The target is ribosome maturation factor RimM from Chloroflexota.

Target sequence: MTNRVLLDDLLLVGQITLPHGVRGQLKLHTITSRPEHLQRVKTVFIGEGLTPYSLRRAAVHKGAVMIVTLAGVDTREGAEALRGQEVYMRQSDAAPLDEDEYFLHDLPGLNVQTTAGTVVGVVKEVIETGANEVLVVTRPEGGEVLIPMIKDIVKQLDLAGGLVMIDPIPGLLD

Starting minibinder sequence: SKFSDPKEYFEYLLKELPDEVKEQAKRILGEKNYDKMVEFSLDNFLDEVKDRGSLDIDKREFLKIFLGALTDFIIAKLNQ

Computed backbone of the complex, before any changes:
């Protein structure tokens, strides 16, 4: 009996791009909207053979890129051997589908206002950056403003009411 | 791409970004932190070039890289 998990029970997380440093760490370019969830995953499966590795540490490096430490991969040469290979995790370890994926399709056309009641504009589109989404908002007077969808700025999404409520930080709108 | 130097292509793409976007970033971060964010954007751009093995990164993809870096710097500022 093999411990190999069937491919249709695995989710693609991303691809190993480069060794990182000389101690066997790796850059992993993720395709998930929330790469930080890898910090709670214990096992990944790598390459066409779906070889399991214990994921000892995952740290956000830049945007969708994680620095990962795999048990047994302790040298740059060992890390280089994994370059270009795809990385998978079990569906049971995956976070639930991010509500942001469902909301992204609903966001164009919403009205944007500040918590003080000032009209900002209308969402024209959403830019997916790999970590956080950015709203492109067309202002009533013309021009566009970019609004990162982060907790400190976006306070409420009311899809039924057609509203995005923001608390602007200095420089965001002025 | 008609560029062979990734850094030269980055500077071209940065120049082609709408001024309104760059000015908003400067207002939020200030000039010094904007420059640091641009340097971080360059690092991310070079990683993407290396990952692709080519300079085939268009203006839309560059905008995503720039805005990702901007958002990371905003998050960092707000957690200080």
């Amino acid at each position: 009996m093999t411990n190999r998990v069937l491919l249709d029970d695995l989710l693609l997380v991303g691809q190993i791009t480069l060794p990182h440093g000389v101690r066997g760490q790796l850059k992993l370019h993720t395709i998930t909207s929330r790469p930080e969830h890898l910090q709670r995953v214990k096992t990944v499966f790598i390459g066409e053979g779906l070889t399991p590795y214990s994921l000892r540490r995952a740290a956000v490096h830049k945007g969708a890129v994680m620095i990962v430490t795999l048990a047994g991969v302790d040298t740059r040469e060992g890390a280089e051997a994994l370059r270009g290979q795809e990385v998978y995790m079990r569906q049971s370890d995956a976070a639930p589908l991010d509500e942001d994926e469902y909301f992204l399709h609903d966001l164009p056309g919403l009205n944007v206002q500040t918590t003080a009641g000032t009209v900002v504009g209308v969402v024209k589109e959403v830019i997916e950056t790999g970590a956080n989404e950015v709203l492109v908002v067309t202002r009533p007077e013309g021009g566009e403003v970019l609004i990162p969808m982060i907790k400190d700025i976006v306070k409420q999404l009311d899809l039924a009411g057609g509203l995005v409520m923001i608390d602007p930080i200095p420089g965001l709108l002025d | 791409s008609k560029f062979s130097d990734p850094k030269e292509y980055f500077e071209y793409l940065l120049k082609e970004l709408p001024d309104e976007v760059k000015e908003q970033a400067k207002r939020i971060l200030g000039e010094k932190n904007y420059d640091k964010m641009v340097e971080f954007s360059l690092d991310n751009f070079l990683d993407e070039v290396k990952d692709r093995g080519s300079l085939d990164i268009d203006k839309r993809e560059f905008l995503k890289i720039f805005l990702g870096a901007l958002t990371d710097f905003i998050i960092a500022k707000l957690n200080q």

Every structure and binding effect here is a computed prediction, not an experimental measurement.

## Candidate 1: position 51

We begin with p.Asp51Tyr, which is predicted to leave binding about the same. At this spot in the binder's helix 3, neither aspartate nor tyrosine keeps hold of the target, which probably explains why so different a side chain matters so little. The starting design remains the current lead.

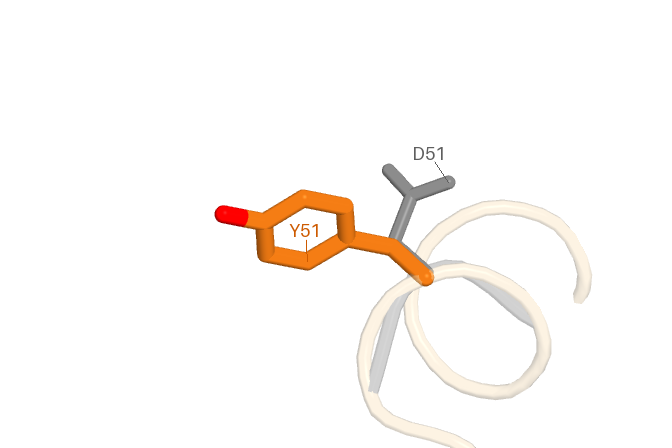
The binder's p.Asp51Tyr site, with the old side chain in gray and the new in orange; target residues, blue in close-ups, are too distant to appear here. Only one of the repeated predictions is pictured each time, with dashes for its possible hydrogen bonds; the description keeps to bonds found in a majority of the models.

## Candidate 2: positions 60 and 78

The pair p.Arg60Glu/p.Leu78His, both in helix 4, is predicted to destabilize the complex greatly. In the current lead, Arg60 forms a salt bridge with target Glu125, and Leu78 rests against target Asp152 and Ile169. This candidate cannot be placed reliably on the target, so we have no new contacts to read and cannot divide the blame from this result alone. We keep neither replacement.

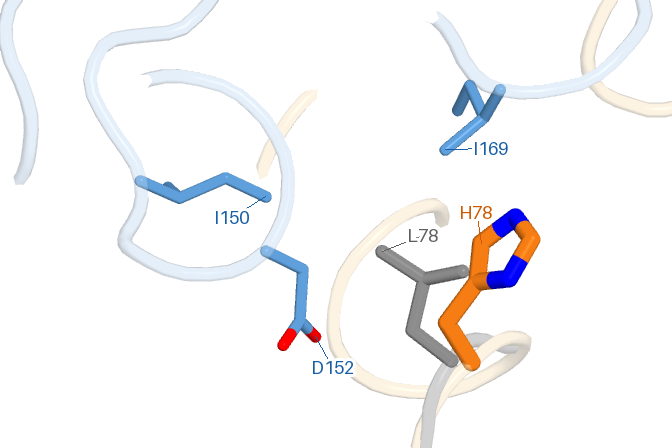
The p.Leu78His replacement, laid onto the earlier pose beside target Ile150, Asp152 and Ile169.

## Candidate 3: position 60

On its own, p.Arg60Glu is predicted to weaken binding. The salt bridge to target Glu125 disappears, and the glutamate, which shares that residue's negative charge, finds no steady partner. The loss is smaller than with the pair, suggesting that histidine at binder position 78 adds harm of its own there. The current lead stands.

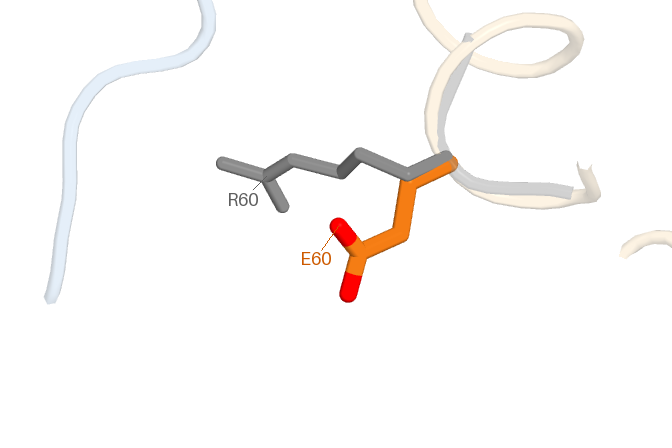
The p.Arg60Glu site, with no target residue near enough to draw.

## Candidate 4: position 24

With p.Gln24Leu in helix 2, the design is predicted to bind more weakly. The glutamine hydrogen-bonds to the backbone of target Leu146 and Leu172. Leucine touches both residues, but its hydrocarbon side chain cannot make those bonds, a likely reason for the decline. Binder Val21, Arg27 and Leu63 also lose packing contacts, and we keep the glutamine.

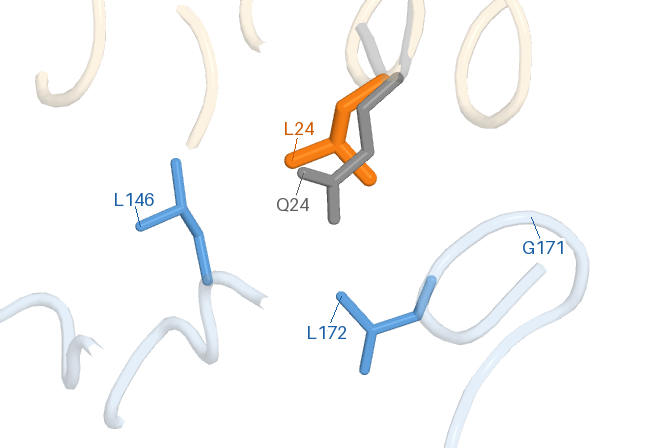
The p.Gln24Leu replacement beside target Leu146, Gly171 and Leu172.

## Candidate 5: position 27

One helical turn along, p.Arg27Tyr is predicted to destabilize the complex. Both side chains lie against the target's loop residues Gly171 and Asp174, but only arginine hydrogen-bonds to the backbone of that glycine. The binder also shifts on the target, so the bond may help to position helix 2. Arginine stays.

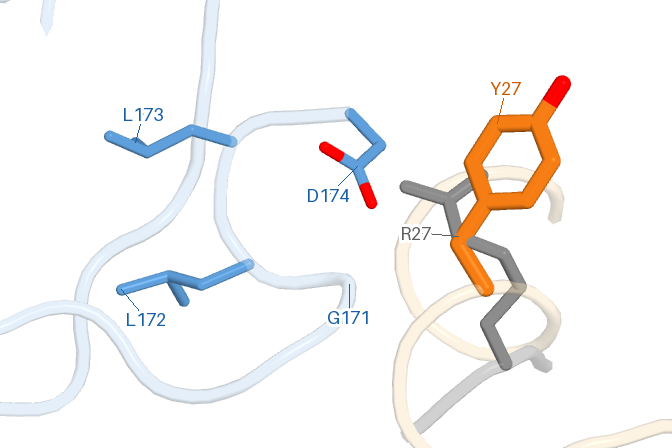
The p.Arg27Tyr replacement with target Gly171, Leu172, Leu173 and Asp174.

## Candidate 6: position 20

Also in helix 2, p.Glu20Asn is predicted to strengthen binding. The glutamate only grazes Glu144, on a target strand, whereas asparagine hydrogen-bonds to that residue's backbone. The gain plausibly comes from the new bond, from removing a negative charge near another, or from both. This candidate becomes the current lead.

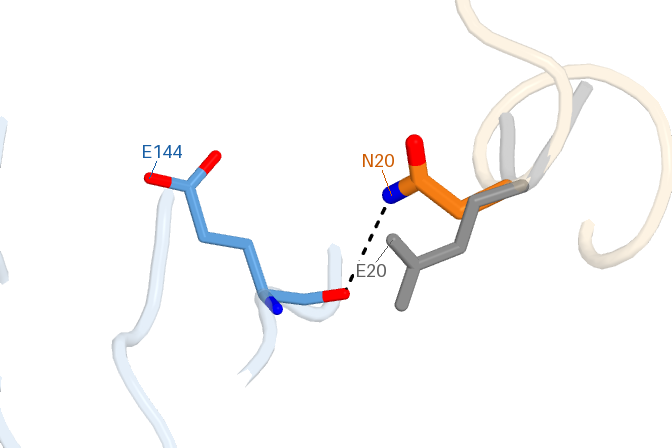
The p.Glu20Asn replacement next to target Glu144.

## Candidate 7: position 28

Next comes p.Ile28Trp, which is predicted to weaken binding severely. The isoleucine, in helix 2, sits against target Gly171 and Leu172. With tryptophan, no dependable arrangement of the complex emerges. Its large double ring may not fit against this loop, though we have no new contacts to confirm that. We set it aside.

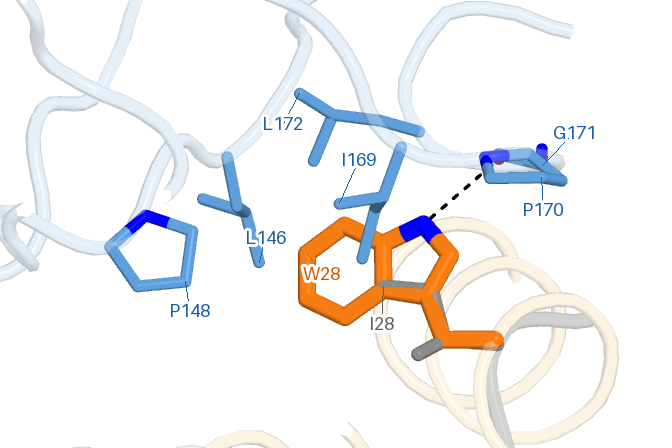
The p.Ile28Trp replacement among target Leu146, Pro148 and the loop from Ile169 to Leu172.

## Candidate 8: position 60

We return to p.Arg60Glu, now alongside binder Asn20, and the candidate is predicted to bind more weakly than the current lead. Again the salt bridge to target Glu125 goes, with nothing in its place. The binder also moves, and its Thr71 loses contact with target Pro148. Reversing this charge is unfavorable in both backgrounds, and Arg60 remains.

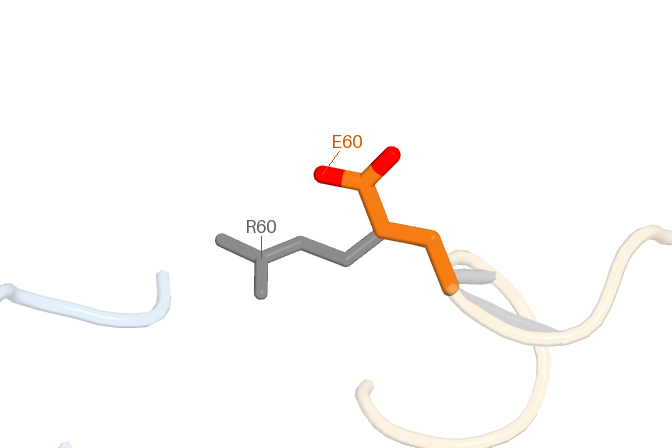
The p.Arg60Glu replacement, with no target residue within drawing range.

## Candidate 9: position 68

In helix 4, p.Gly68Asn is predicted to make little difference to binding. Glycine hardly reaches target Thr129, while asparagine leans on it and hydrogen-bonds to target Arg90. The contacts do not explain why this brings no gain, but they remind us that an added hydrogen bond need not help. The current lead is unchanged.

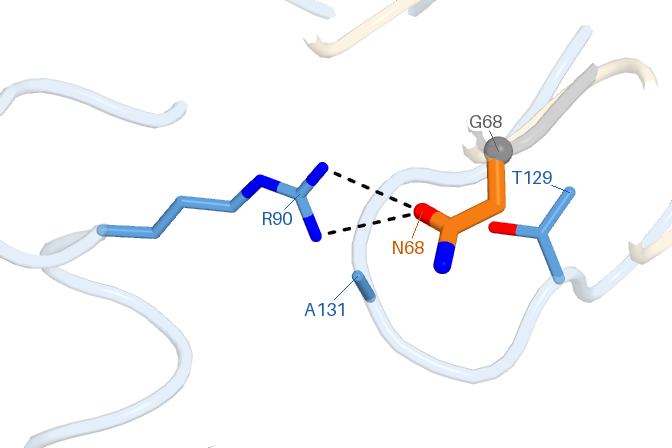
The p.Gly68Asn replacement with target Arg90, Thr129 and Ala131.

## Candidate 10: position 60

An aromatic replacement, p.Arg60Phe, is predicted to destabilize the complex. Phenylalanine settles against target Ile127 but gives up the salt bridge to target Glu125. Since a neutral ring and a negative glutamate both fall short, repulsion alone cannot account for the pattern. The lost charge pair is the likelier common cause, and we retain arginine.

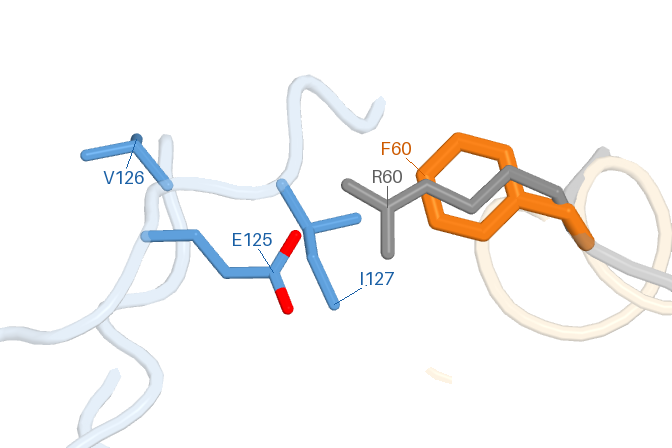
The p.Arg60Phe replacement beside target Glu125, Val126 and Ile127.

## Candidate 11: positions 47 and 78

Carrying p.Asp47His/p.Leu78Asn, the design is predicted to bind far more weakly. Binder Asp47, in helix 3, hydrogen-bonds to target Ser54 and forms a salt bridge with target Arg56. Histidine touches and hydrogen-bonds to that arginine, but loses both original interactions.

At binder position 78, asparagine gains a hydrogen bond to target Asp152 while giving up leucine's nonpolar contact with target Ile169. Either trade could be costly, and we cannot separate them. Neither goes forward.

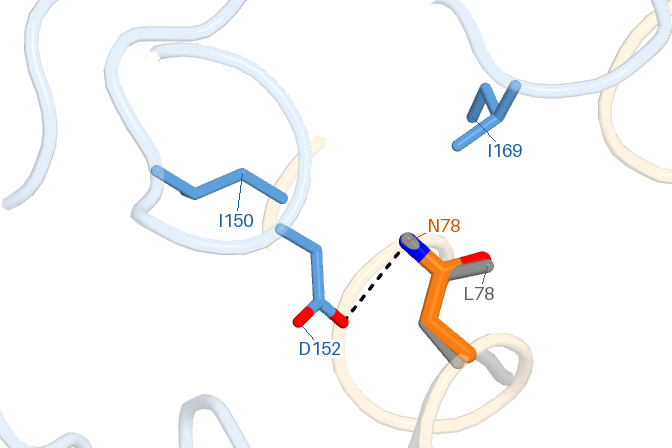
The p.Leu78Asn replacement near target Ile150, Asp152 and Ile169.

## Candidate 12: position 76

Late in helix 4, p.Ala76Trp is predicted to leave the complex about as stable as before. Alanine touches target Leu50 and Pro52, while tryptophan, for all its size, makes no lasting contact. The alanine's contacts therefore seem to contribute little. We stay with the current lead.

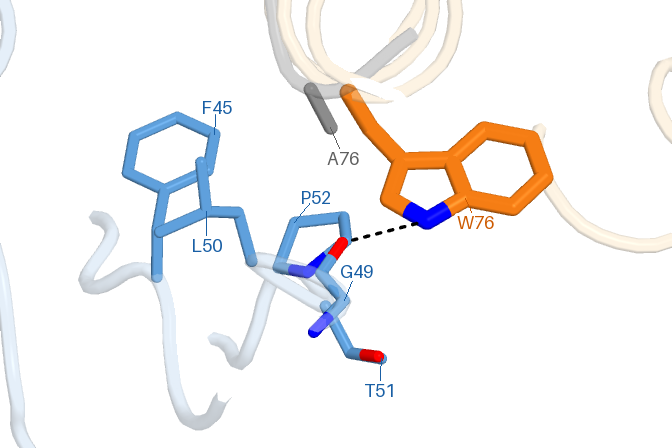
The p.Ala76Trp replacement with target Phe45 and the stretch from Gly49 to Pro52.

## Candidate 13: positions 28 and 70

The pair p.Ile28Val/p.Leu70Trp is predicted to stabilize the complex. The smaller valine preserves the contacts with target Gly171 and Leu172 and adds target Ile169. In helix 4, Leu70 has no steady partner on the target, but tryptophan reaches target Leu146 and Pro148, nonpolar surfaces well suited to a broad ring.

Elsewhere, binder Asn44 gains a hydrogen bond to target Ser54 and binder Ile74 meets target Ile150, while binder Thr71 leaves target Pro148. Better nonpolar packing is a reasonable explanation, although neither replacement can be credited alone. Both enter the current lead.

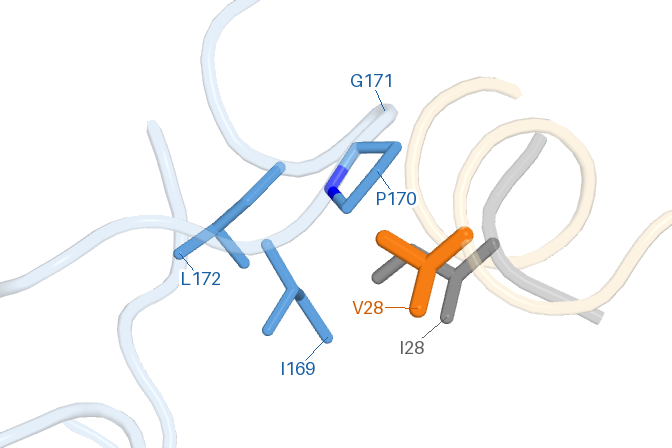
The p.Ile28Val replacement beside target Ile169, Pro170, Gly171 and Leu172.

## Candidate 14: position 50

With p.Lys50Glu in helix 3, the design is predicted to bind about as tightly as the current lead. Neither side chain engages the target steadily, and binder Asn44 loses its hydrogen bond to target Ser54 at no evident net cost. Unlike the charge reversal at binder position 60, this one breaks no salt bridge, which may be why it is tolerated. Lysine stays.

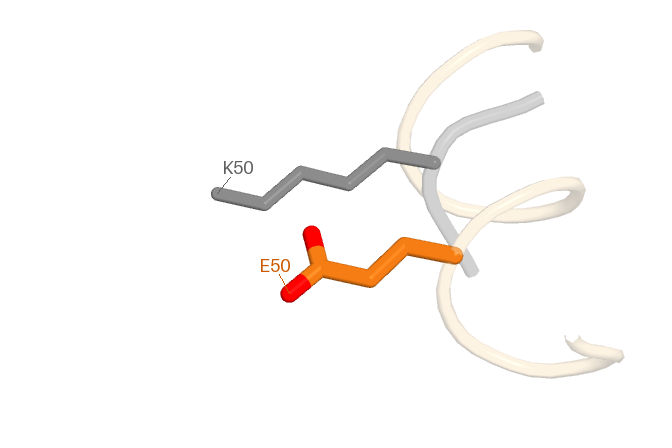
The p.Lys50Glu site, with no target residue close enough to show.

## Candidate 15: position 63

Back in helix 4, p.Leu63Phe is predicted to have little effect on binding. Leucine and phenylalanine both rest on target Ile127, suggesting that either hydrophobic side chain can cover this part of the strand. Binder Leu67 loses its contact with target Leu146, without an apparent overall penalty. We continue with leucine.

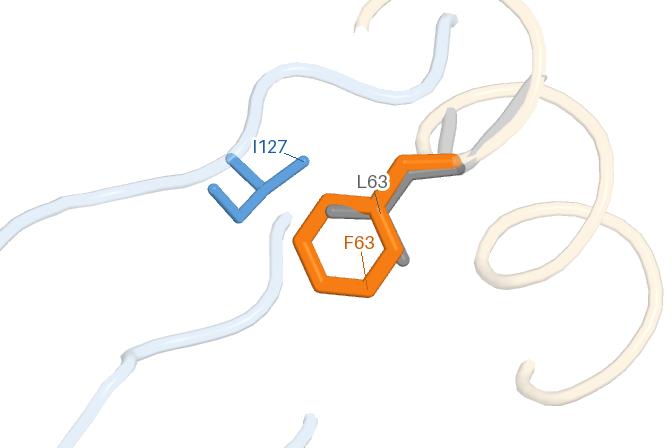
The p.Leu63Phe replacement next to target Ile127.

## Candidate 16: position 20

With p.Asn20Trp, the design is predicted to bind more tightly. In the current lead, the asparagine now only brushes target Glu144, without its earlier hydrogen bond. Tryptophan lies along target Glu144, Val145 and Leu146, and covering this length of strand probably offers more than a marginal polar contact does. This candidate takes over as the current lead.

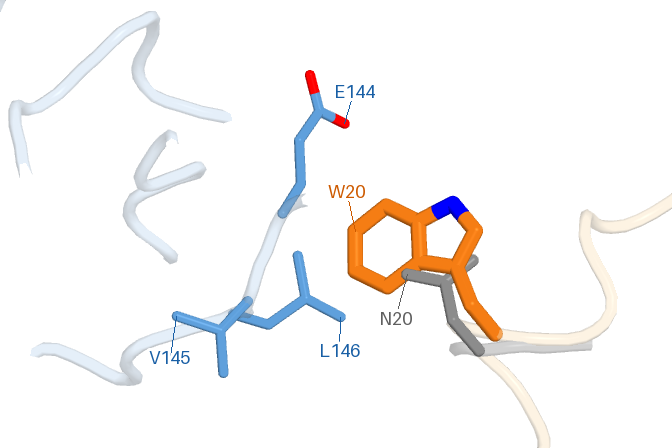
The p.Asn20Trp replacement along target Glu144, Val145 and Leu146.

## Candidate 17: positions 24 and 71

The pair p.Gln24Ile/p.Thr71Tyr is predicted to weaken binding sharply. Isoleucine still touches target Val145 and Leu146, but loses glutamine's hydrogen bonds to the backbone of target Leu146 and Leu172. The threonine touches only target Asn132. Tyrosine also reaches the target's Asp8, Arg90, Pro148, Met149 and Ile150, hydrogen-bonding to Asp8 and the Met149 backbone.

Other contacts rearrange too: binder Asp43, Asp47 and Trp70 gain some, while binder Trp20 loses target Val145 and binder Val21 loses target Leu146. The missing backbone bonds echo p.Gln24Leu, but the bulky tyrosine could also disturb the fit. We carry neither forward.

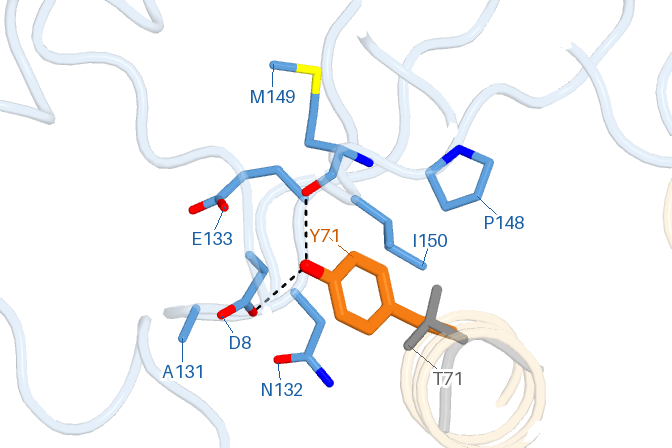
The p.Thr71Tyr replacement among target residues including Asp8, Asn132, Pro148, Met149 and Ile150.

## The resulting design

The best design overall is candidate 16, which carries p.Glu20Trp/p.Ile28Val/p.Leu70Trp relative to the start. It is predicted to bind far more tightly than the starting design, and its interface is modelled with confidence.

Final sequence: SKFSDPKEYFEYLLKELPDWVKEQAKRVLGEKNYDKMVEFSLDNFLDEVKDRGSLDIDKREFLKIFLGAWTDFIIAKLNQ

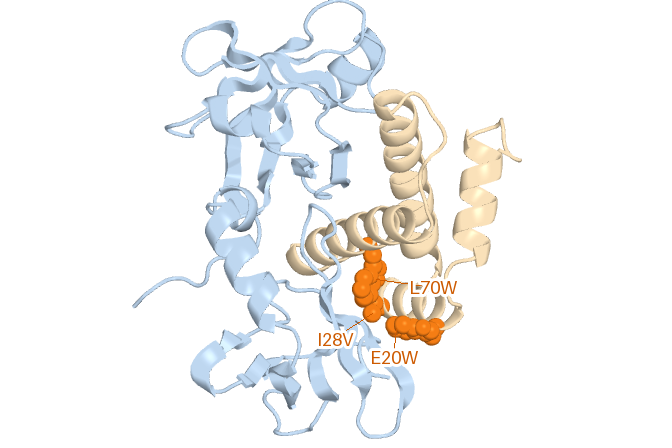
The whole final complex, with the target in pale blue, the binder in pale orange and the side chains that differ from the start as orange spheres.

## What RimM wants from a binder

The predictions favor nonpolar coverage around target Leu146, supported by particular polar contacts. On binder helix 2, that means a broad aromatic side chain at position 20, lying along the target strand, and a modest branched one at 28, against the target's Ile169 to Leu172 loop. Between them, binder Gln24 and Arg27 supply hydrogen bonds to the target backbone.

On helix 4, the predictions favor a positive side chain at position 60 for target Glu125, and leucine or phenylalanine at 63 for target Ile127. Tryptophan at 70, tested only together with Val28, covers target Leu146 and Pro148. Leucine at 78 and, on helix 3, aspartate at 47 facing target Arg56 look worth preserving, though both are replaced only in pairs. Binder Leu67, Asp72 and Ile75 also sit in the modelled interface, but their importance is untested.

The predictions argue against removing the positive charge at binder position 60, giving up the backbone hydrogen bonds from 24 or 27, or putting a bulky ring at 28. The replacements tried at 50, 51, 68 and 76 offer no predicted gain. Added contact appears most useful when it covers the target's nonpolar surface and leaves those polar anchors in place.